The target is a LytTR family DNA-binding domain-containing protein from the Chitinophagaceae, and the sequence used here may be just one domain of it.

Target sequence: MRPPFFIWQDRVLKKIQPEDVIAISSEKNYIKIFVTGNGYYLVRSTLTAALKKLPSDLIKRVHNRLAVSVNYADYIAKDHLQIEGGENPLPISRLHYRAFINSLNIIGGDDSGKKRNSRK

Starting design, a 92-residue minibinder: MSEEEEEERKKERAIERMLRIMEEYGMSPEQLRKFRRRAEGMSLFSLIFLLNQLQANVKRAKASPGASRESERRVVENFLKMTEPDDEFEEQ

Computed backbone of the complex, before any changes:
Amino acid sequence: MRPPFFIWQDRVLKKIQPEDVIAISSEKNYIKIFVTGNGYYLVRSTLTAALKKLPSDLIKRVHNRLAVSVNYADYIAKDHLQIEGGENPLPISRLHYRAFINSLNIIGGDDSGKKRNSRK
Amino acid sequence: MSEEEEEERKKERAIERMLRIMEEYGMSPEQLRKFRRRAEGMSLFSLIFLLNQLQANVKRAKASPGASRESERRVVENFLKMTEPDDEFEEQ
């Protein structure tokens, strides 16, 4: 279990488990932390600053203004992903795609069809 | 069309879809107007997450044993209340 993190809510610290985070979007002067059980928290922070305090193996940046939890990214395509239970896809920026994909635990090879890598 | 114009169209579409659901379940014109104003200040990502949550909440309510229009309306009303800002983020 990962250690919890804390956010200020109305001058009170609220504890959040990283496993409950679905995604974080950057707004104007704040971020929205979307959590399980419907809803989100508003925090006065940048996305970059928040990500420094979150488990980088769990919460990953996919856009300048969006990070997602790998626990909730159900389908990942080249330019979008779908969150578990969501019908509407979220974009993945071209600038973040490779780093995002390279950070994932992927079993098996996409190159199973590459003829040049086989001993034929 | 520019990327900003396409993003704005996607935002408007997401907002309209949520407003249509809220109106279907009897949210008042004042509630709809307030939500639209808040939503117009949100990012496209925030709007997509909210739309996904609203659609999933309604779908789950419809699939529940004993589902009724009233139980579905309550789910939509609770969603709307969840999106209301607290004082620290409202323009003063």

The site is a set of strands and their neighboring loops. The target offers a hydrophobic patch around Ala23, Phe34 and Leu90, with His63 and Arg65 to one side and a polar loop carrying Glu87 and Asn88. The binder meets it mainly through helix 3. Every structure and every change in binding described here is a prediction, and none has been measured. Each design is made from the incumbent, the best so far, and compared with it.

## Position 48

The first edit is Ile48→Asn, on helix 3, where isoleucine rests against the target's Asn88 and Leu90. It is predicted to weaken binding sharply, and the model cannot place the binder with confidence. A polar amide is probably a poor cover for the hydrophobic Leu90. The starting design remains the incumbent.

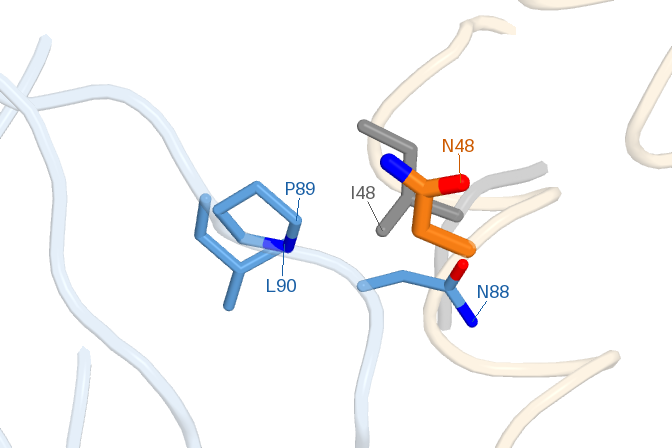
Ile48→Asn beside Asn88, Pro89 and Leu90, with the old side chain in gray, the new one in orange and target residues in blue. These views use one predicted model apiece and draw its polar contacts as dashes; only those that persist from model to model count as bonds in the text.

## Positions 49 and 53

This design combines Phe49→Trp and Gln53→Ser. Phe49 sits against the target's Ala23, Phe34, Ile83 and Leu90, while Gln53 only grazes Phe34, Val35, Asn38 and Gly39.

Predicted binding is essentially unchanged, and neither edit is kept. Trp49 retains Phe34 and reaches Ile22 but gives up the rest of the patch, and Ser53 just brushes Asn38. The larger ring seems to shift the contact without improving it.

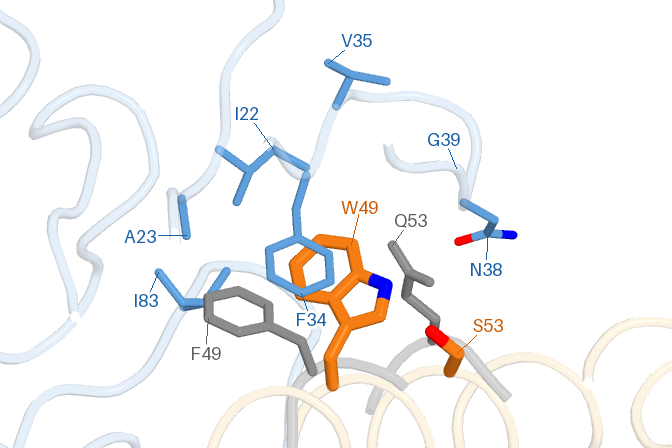
Phe49→Trp and Gln53→Ser near the target's Ile22, Ala23, Phe34 and Asn38.

## Positions 45, 50 and 51

Phe45→Asp, Leu50→Lys and Leu51→Lys put charges along helix 3. Phe45 lies against the target's His63, Arg65, Leu66 and Pro91, Leu50 against Tyr40, and Leu51 against Asn88.

The calculation strongly disfavors the design and finds no reliable bound arrangement, so it is dropped. Replacing so much hydrophobic surface with charge is the likely problem, though no single edit can be blamed.

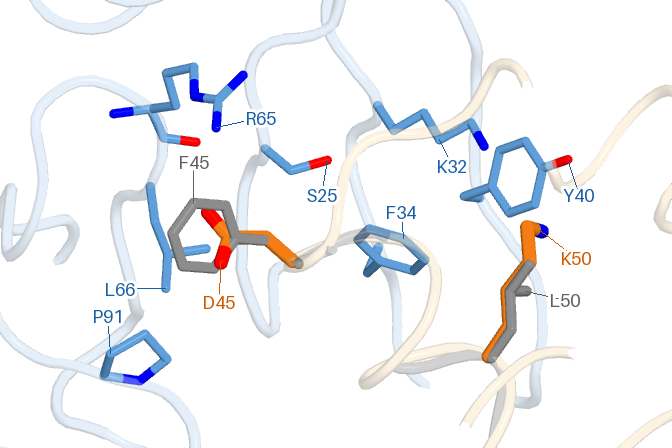
Phe45→Asp and Leu50→Lys, overlaid on the incumbent's pose near the target's Tyr40, Arg65, Leu66 and Pro91.

## Position 55

Gln55→Lys replaces a side chain that hydrogen-bonds to the target's Asn88. The result is a poorer predicted binder and is set aside. Lys55 forms a salt bridge with Glu87, but the hydrogen bond disappears, as does the contact between the binder's Leu51 and Asn88. An exposed charge pair is apparently worth less than that hold on Asn88.

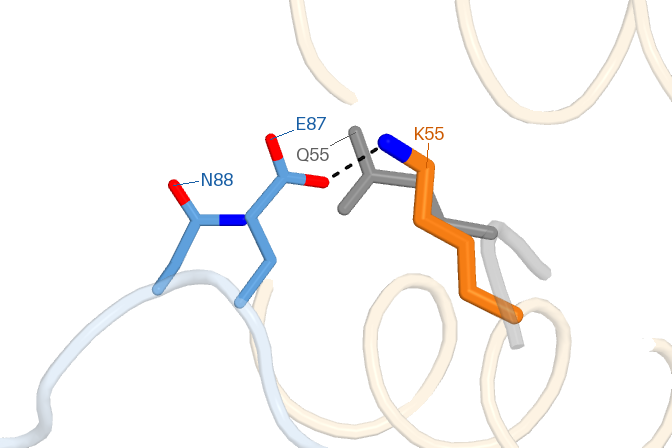
Gln55→Lys next to the target's Glu87 and Asn88.

## Positions 45 and 46

Phe45→Tyr adds a hydroxyl to the ring beside the target's His63 and Arg65. Ser46→Ala removes one that hydrogen-bonds to the target's Lys32.

The calculation has no real preference, so the incumbent stays. Tyr45 hydrogen-bonds to the backbone of Pro91 but leaves Arg65, and Ala46 makes only faint contacts. The binder's Lys59 also pairs with Glu87. Gains and losses may simply cancel.

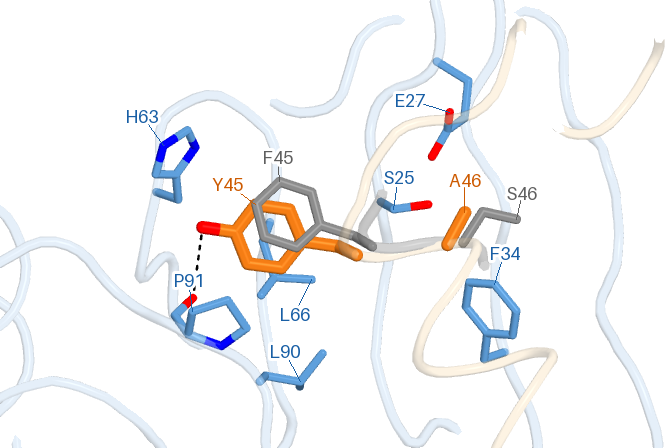
Phe45→Tyr and Ser46→Ala among the target's Ser25, Glu27, His63 and Pro91.

## Positions 49 and 52

Phe49→Trp returns at the hydrophobic patch, now with Asn52→Phe. Asn52 nestles against the target's Gly86 and Asn88, hydrogen-bonding to the backbone of Glu87 and Asn88 and to the Asn88 side chain.

This is a far poorer predicted binder, with no dependable pose, and it is discarded. Since Trp49 was tolerated earlier, suspicion falls on Phe52, which is bulky and cannot make those hydrogen bonds. The two large rings could also be crowding each other.

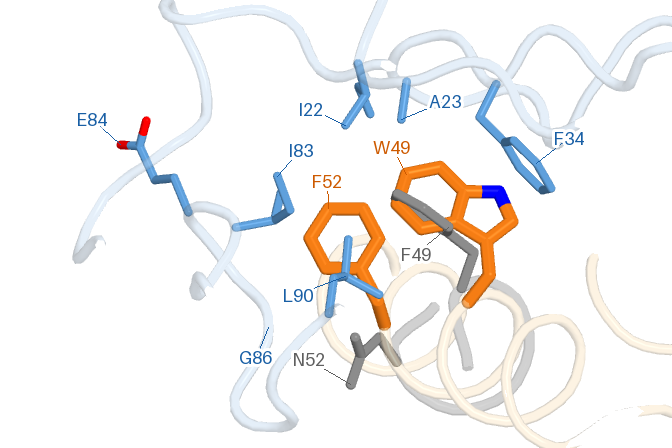
Phe49→Trp and Asn52→Phe near the target's Phe34, Ile83, Gly86 and Leu90.

## Positions 51, 53 and 55

The edits are Leu51→Asn, Gln53→Asn and Gln55→Asp. Leu51 and Gln55 both engage the target's Asn88, while Gln53 hovers near Phe34 and Asn38.

Predicted binding hardly moves, and the edits are not retained. Asn51 and Asp55 stay in touch with Asn88, and Asn53 settles against Asn38. However, Asp55 sits near the like-charged Glu87, and the binder's Arg17 loses its hydrogen bond to Asn88, which may offset any gain.

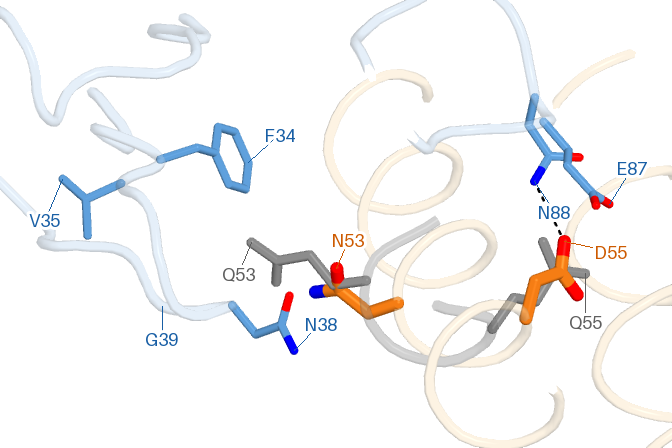
Gln53→Asn and Gln55→Asp with the target's Phe34, Asn38, Glu87 and Asn88.

## Position 51

Leu51→Ser shrinks a side chain that leans on the target's Asn88. The calculation disfavors it and leaves the pose uncertain, so leucine stays. Serine may be too small to support the loop, and it is also a weaker helix former.

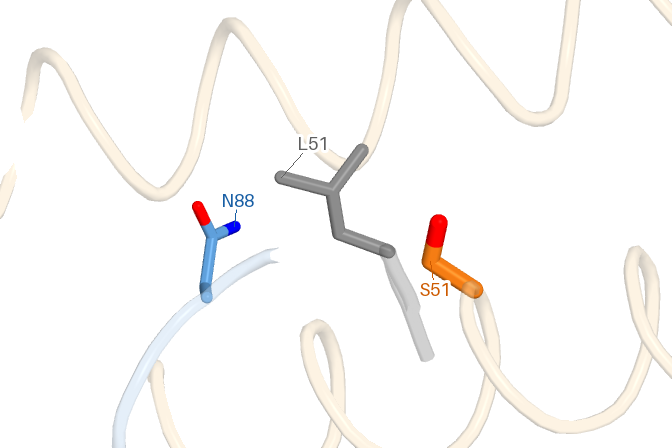
Leu51→Ser beside the target's Asn88.

## Position 53

Gln53→Met changes the residue that skims the target's Phe34, Val35, Asn38 and Gly39. The edit is predicted to strengthen binding, and this design becomes the incumbent.

Met53 makes firm contact with Phe34, Asn38 and Gly39. It has roughly glutamine's reach but is nonpolar, which probably lets it lie against the aromatic ring without the cost of stripping water from an amide.

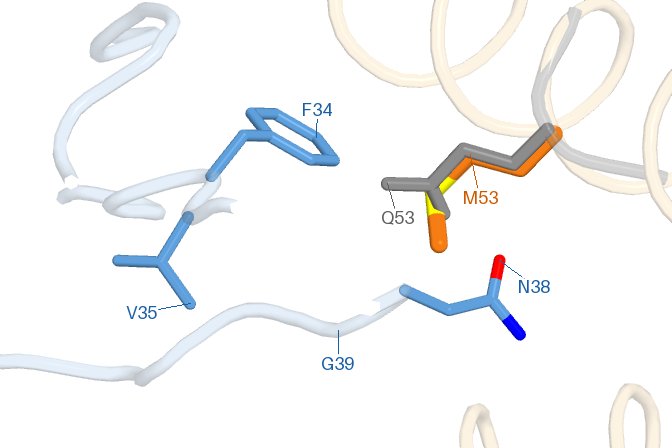
Gln53→Met with the target's Phe34, Val35, Asn38 and Gly39.

## Positions 51 and 53

Leu51→Asn alters the contact with the target's Asn88, while Met53→Gln reverts the residue now lying on Phe34, Asn38 and Gly39.

Predicted binding weakens greatly, and the incumbent stands. Both new side chains make only glancing contact. Losing methionine presumably explains part of the drop, and its size suggests that Asn51 also costs something in this setting.

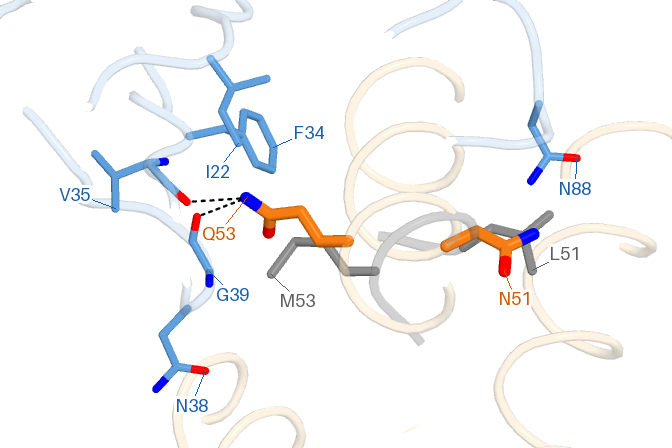
Met53→Gln and Leu51→Asn near the target's Phe34, Asn38, Gly39 and Asn88.

## Positions 45 and 49

Phe45→Glu and Phe49→Leu replace two aromatic rings. The first lies against the target's His63, Arg65, Leu66 and Pro91, and the second covers Ala23, Phe34, Ile83 and Leu90.

The calculation strongly favors the pair, making this the new incumbent. Glu45 keeps the ring's neighbors while adding a salt bridge to Arg65 and a hydrogen bond to His63. Leu49 still covers Ala23, Phe34 and Leu90. The binder's Ser43 and Ser46 gain hydrogen bonds along the target's Ser25 to Glu27, though bonds from Ser46 to Lys32 and Asn57 to Asn38 are lost. Better charge matching and a closer seating of the helix may both contribute, but the credit cannot be divided between the edits.

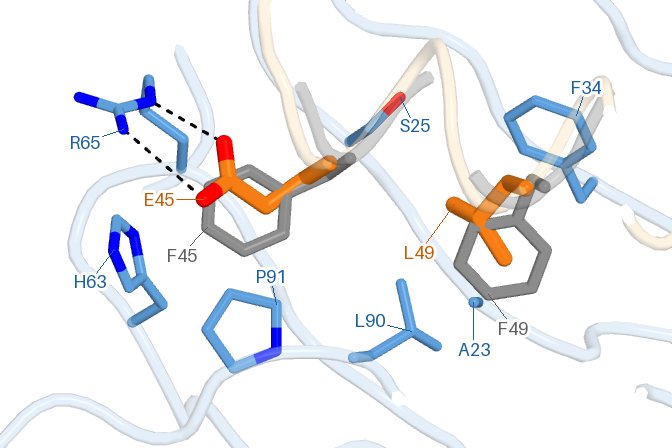
Phe45→Glu and Phe49→Leu among the target's Ala23, Phe34, His63, Arg65 and Leu90.

## Positions 45, 48 and 82

This design carries Glu45→Gln, Ile48→Leu and Met82→Asp. Glu45 pairs with the target's Arg65, Ile48 contacts Asn88 and Leu90, and Met82, on helix 4, rests on Tyr40.

The combination is predicted to weaken binding and is not kept. Gln45 preserves the His63 hydrogen bond but cannot form the salt bridge, Leu48 loses Asn88, and Asp82 scarcely reaches Tyr40. Any of these could account for the decline.

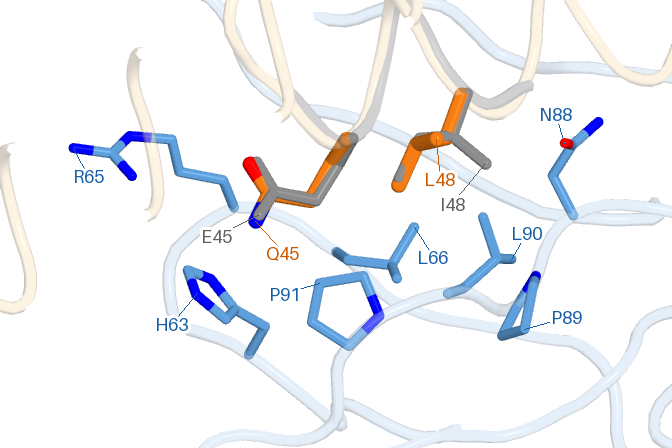
Glu45→Gln and Ile48→Leu near the target's His63, Arg65, Asn88 and Leu90.

## Position 45

Glu45→Asp keeps the charge but shortens the side chain that reaches the target's His63 and Arg65. The design is a much poorer predicted binder, so glutamate stays.

Asp45 loses the salt bridge, the hydrogen bond and most of the packing. The binder's Glu7 also lets go of Arg65. Charge alone seems insufficient here: the side chain needs the length to lie along Leu66 and Pro91 and reach its partners.

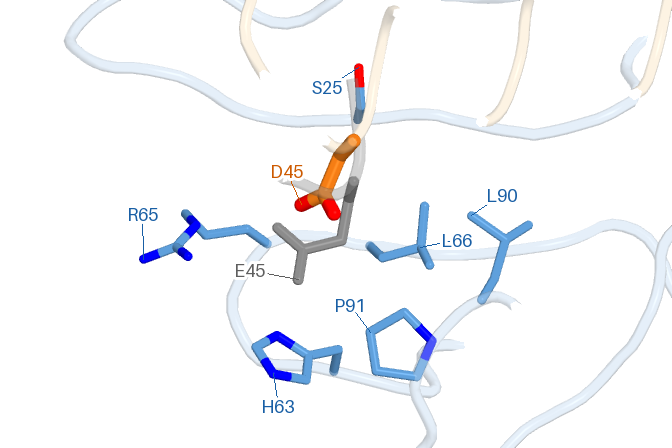
Glu45→Asp with the target's His63, Arg65, Leu66 and Pro91.

## Positions 45, 49 and 60

Glu45→Gln comes with Leu49→Glu and Arg60→Leu. Glu45 bridges to the target's Arg65, Leu49 covers the patch around Phe34, and Arg60 hydrogen-bonds to Asn38.

The calculation heavily disfavors the design, yielding no trustworthy complex, and the incumbent holds. Gln45 was compatible with a bound pose earlier, so burying a charge at position 49 is the likeliest cause, although that edit is not tested alone.

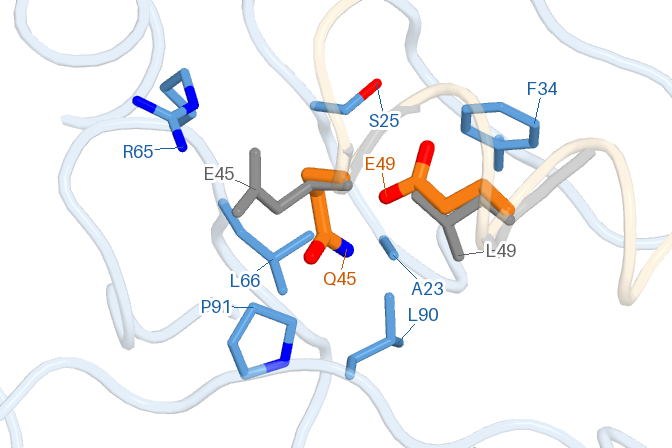
Glu45→Gln and Leu49→Glu, overlaid on the incumbent's pose near the target's Ala23, Phe34, Arg65 and Leu90.

## Positions 37, 48 and 85

The edits are Arg37→Lys on helix 2, Ile48→Thr on helix 3 and Pro85→Gln on helix 4. Only Ile48 has steady target contacts, with Asn88 and Leu90.

This is a better predicted binder, and all three edits pass into the incumbent. Lys37 remains off the interface. Thr48 keeps isoleucine's contacts, perhaps because it is similarly branched and retains a methyl group, unlike asparagine. Gln85 hydrogen-bonds to the backbone of the target's Tyr40 and lies against Tyr40 and Leu42. Nearby, the binder's Asp86 pairs with Lys32 and its Phe89 meets Val43, while Glu45 eases away from His63. Removing proline may let helix 4 settle onto the target, but no edit is isolated here.

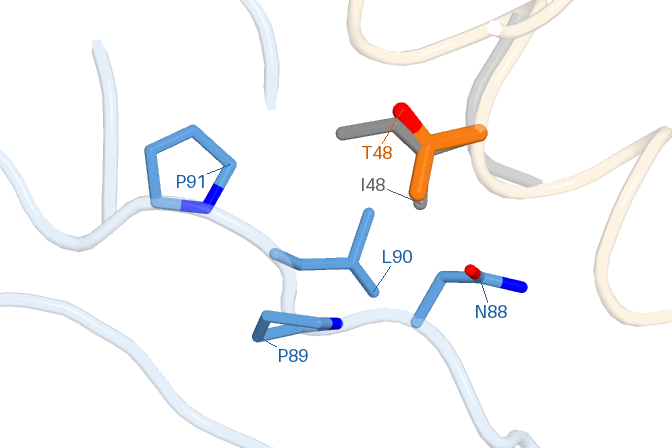
Ile48→Thr beside the target's Asn88, Pro89, Leu90 and Pro91.

## Positions 17 and 51

Arg17→Gln and Leu51→His both concern the target's Asn88, which takes a hydrogen bond from Arg17, on helix 1, and touches Leu51.

Predicted binding stays about level, and neither edit is adopted. Gln17 has no lasting contact, while His51 both touches Asn88 and hydrogen-bonds to it. One bond plausibly substitutes for the other.

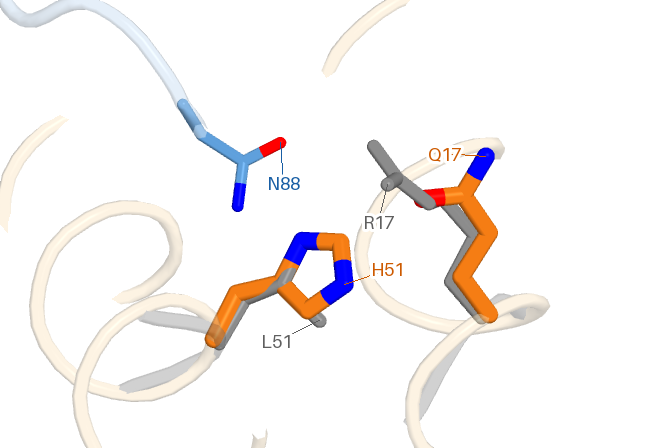
Leu51→His and Arg17→Gln with the target's Asn88.

## What this target wants

The best design overall carries Arg37→Lys, Phe45→Glu, Ile48→Thr, Phe49→Leu, Gln53→Met and Pro85→Gln. It is a far better predicted binder than the start, and its interface is modelled with confidence.

Final sequence: MSEEEEEERKKERAIERMLRIMEEYGMSPEQLRKFRKRAEGMSLESLTLLLNMLQANVKRAKASPGASRESERRVVENFLKMTEQDDEFEEQ

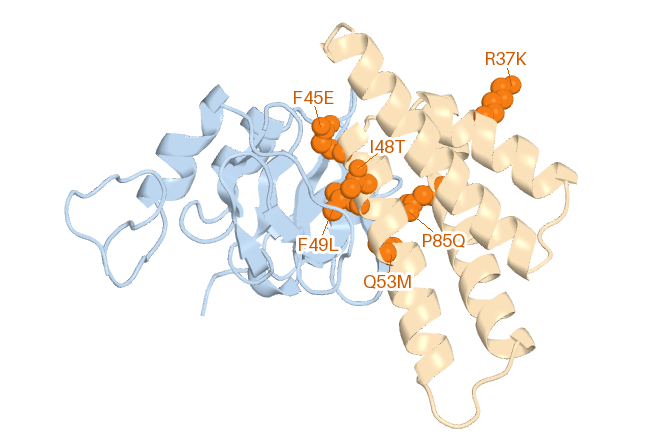
The final complex, with the target in pale blue, the binder in pale orange and side chains that differ from the start as orange spheres.

The predictions favor a helix 3 with a nonpolar center: leucine at 49 and methionine at 53, around the target's Phe34, with Leu50 alongside. At 45 they favor glutamate, long enough to pack and to pair with Arg65, though aromatic rings also fit.

The target's Asn88 loop suits a branched isoleucine or threonine at 48, a reasonably large side chain at 51, and hydrogen-bonding partners at 52 and 55. On helix 4, Gln85, Asp86 and Phe89 extend the modelled interface toward Tyr40, Lys32 and Val43, though their individual worth is untested.

The clearest things to avoid, each disfavored as a single edit, are aspartate at 45, asparagine at 48, serine at 51 and lysine at 55. Combined edits also warn against charges at 49, 50 and 51, and against a bulky ring in place of Asn52.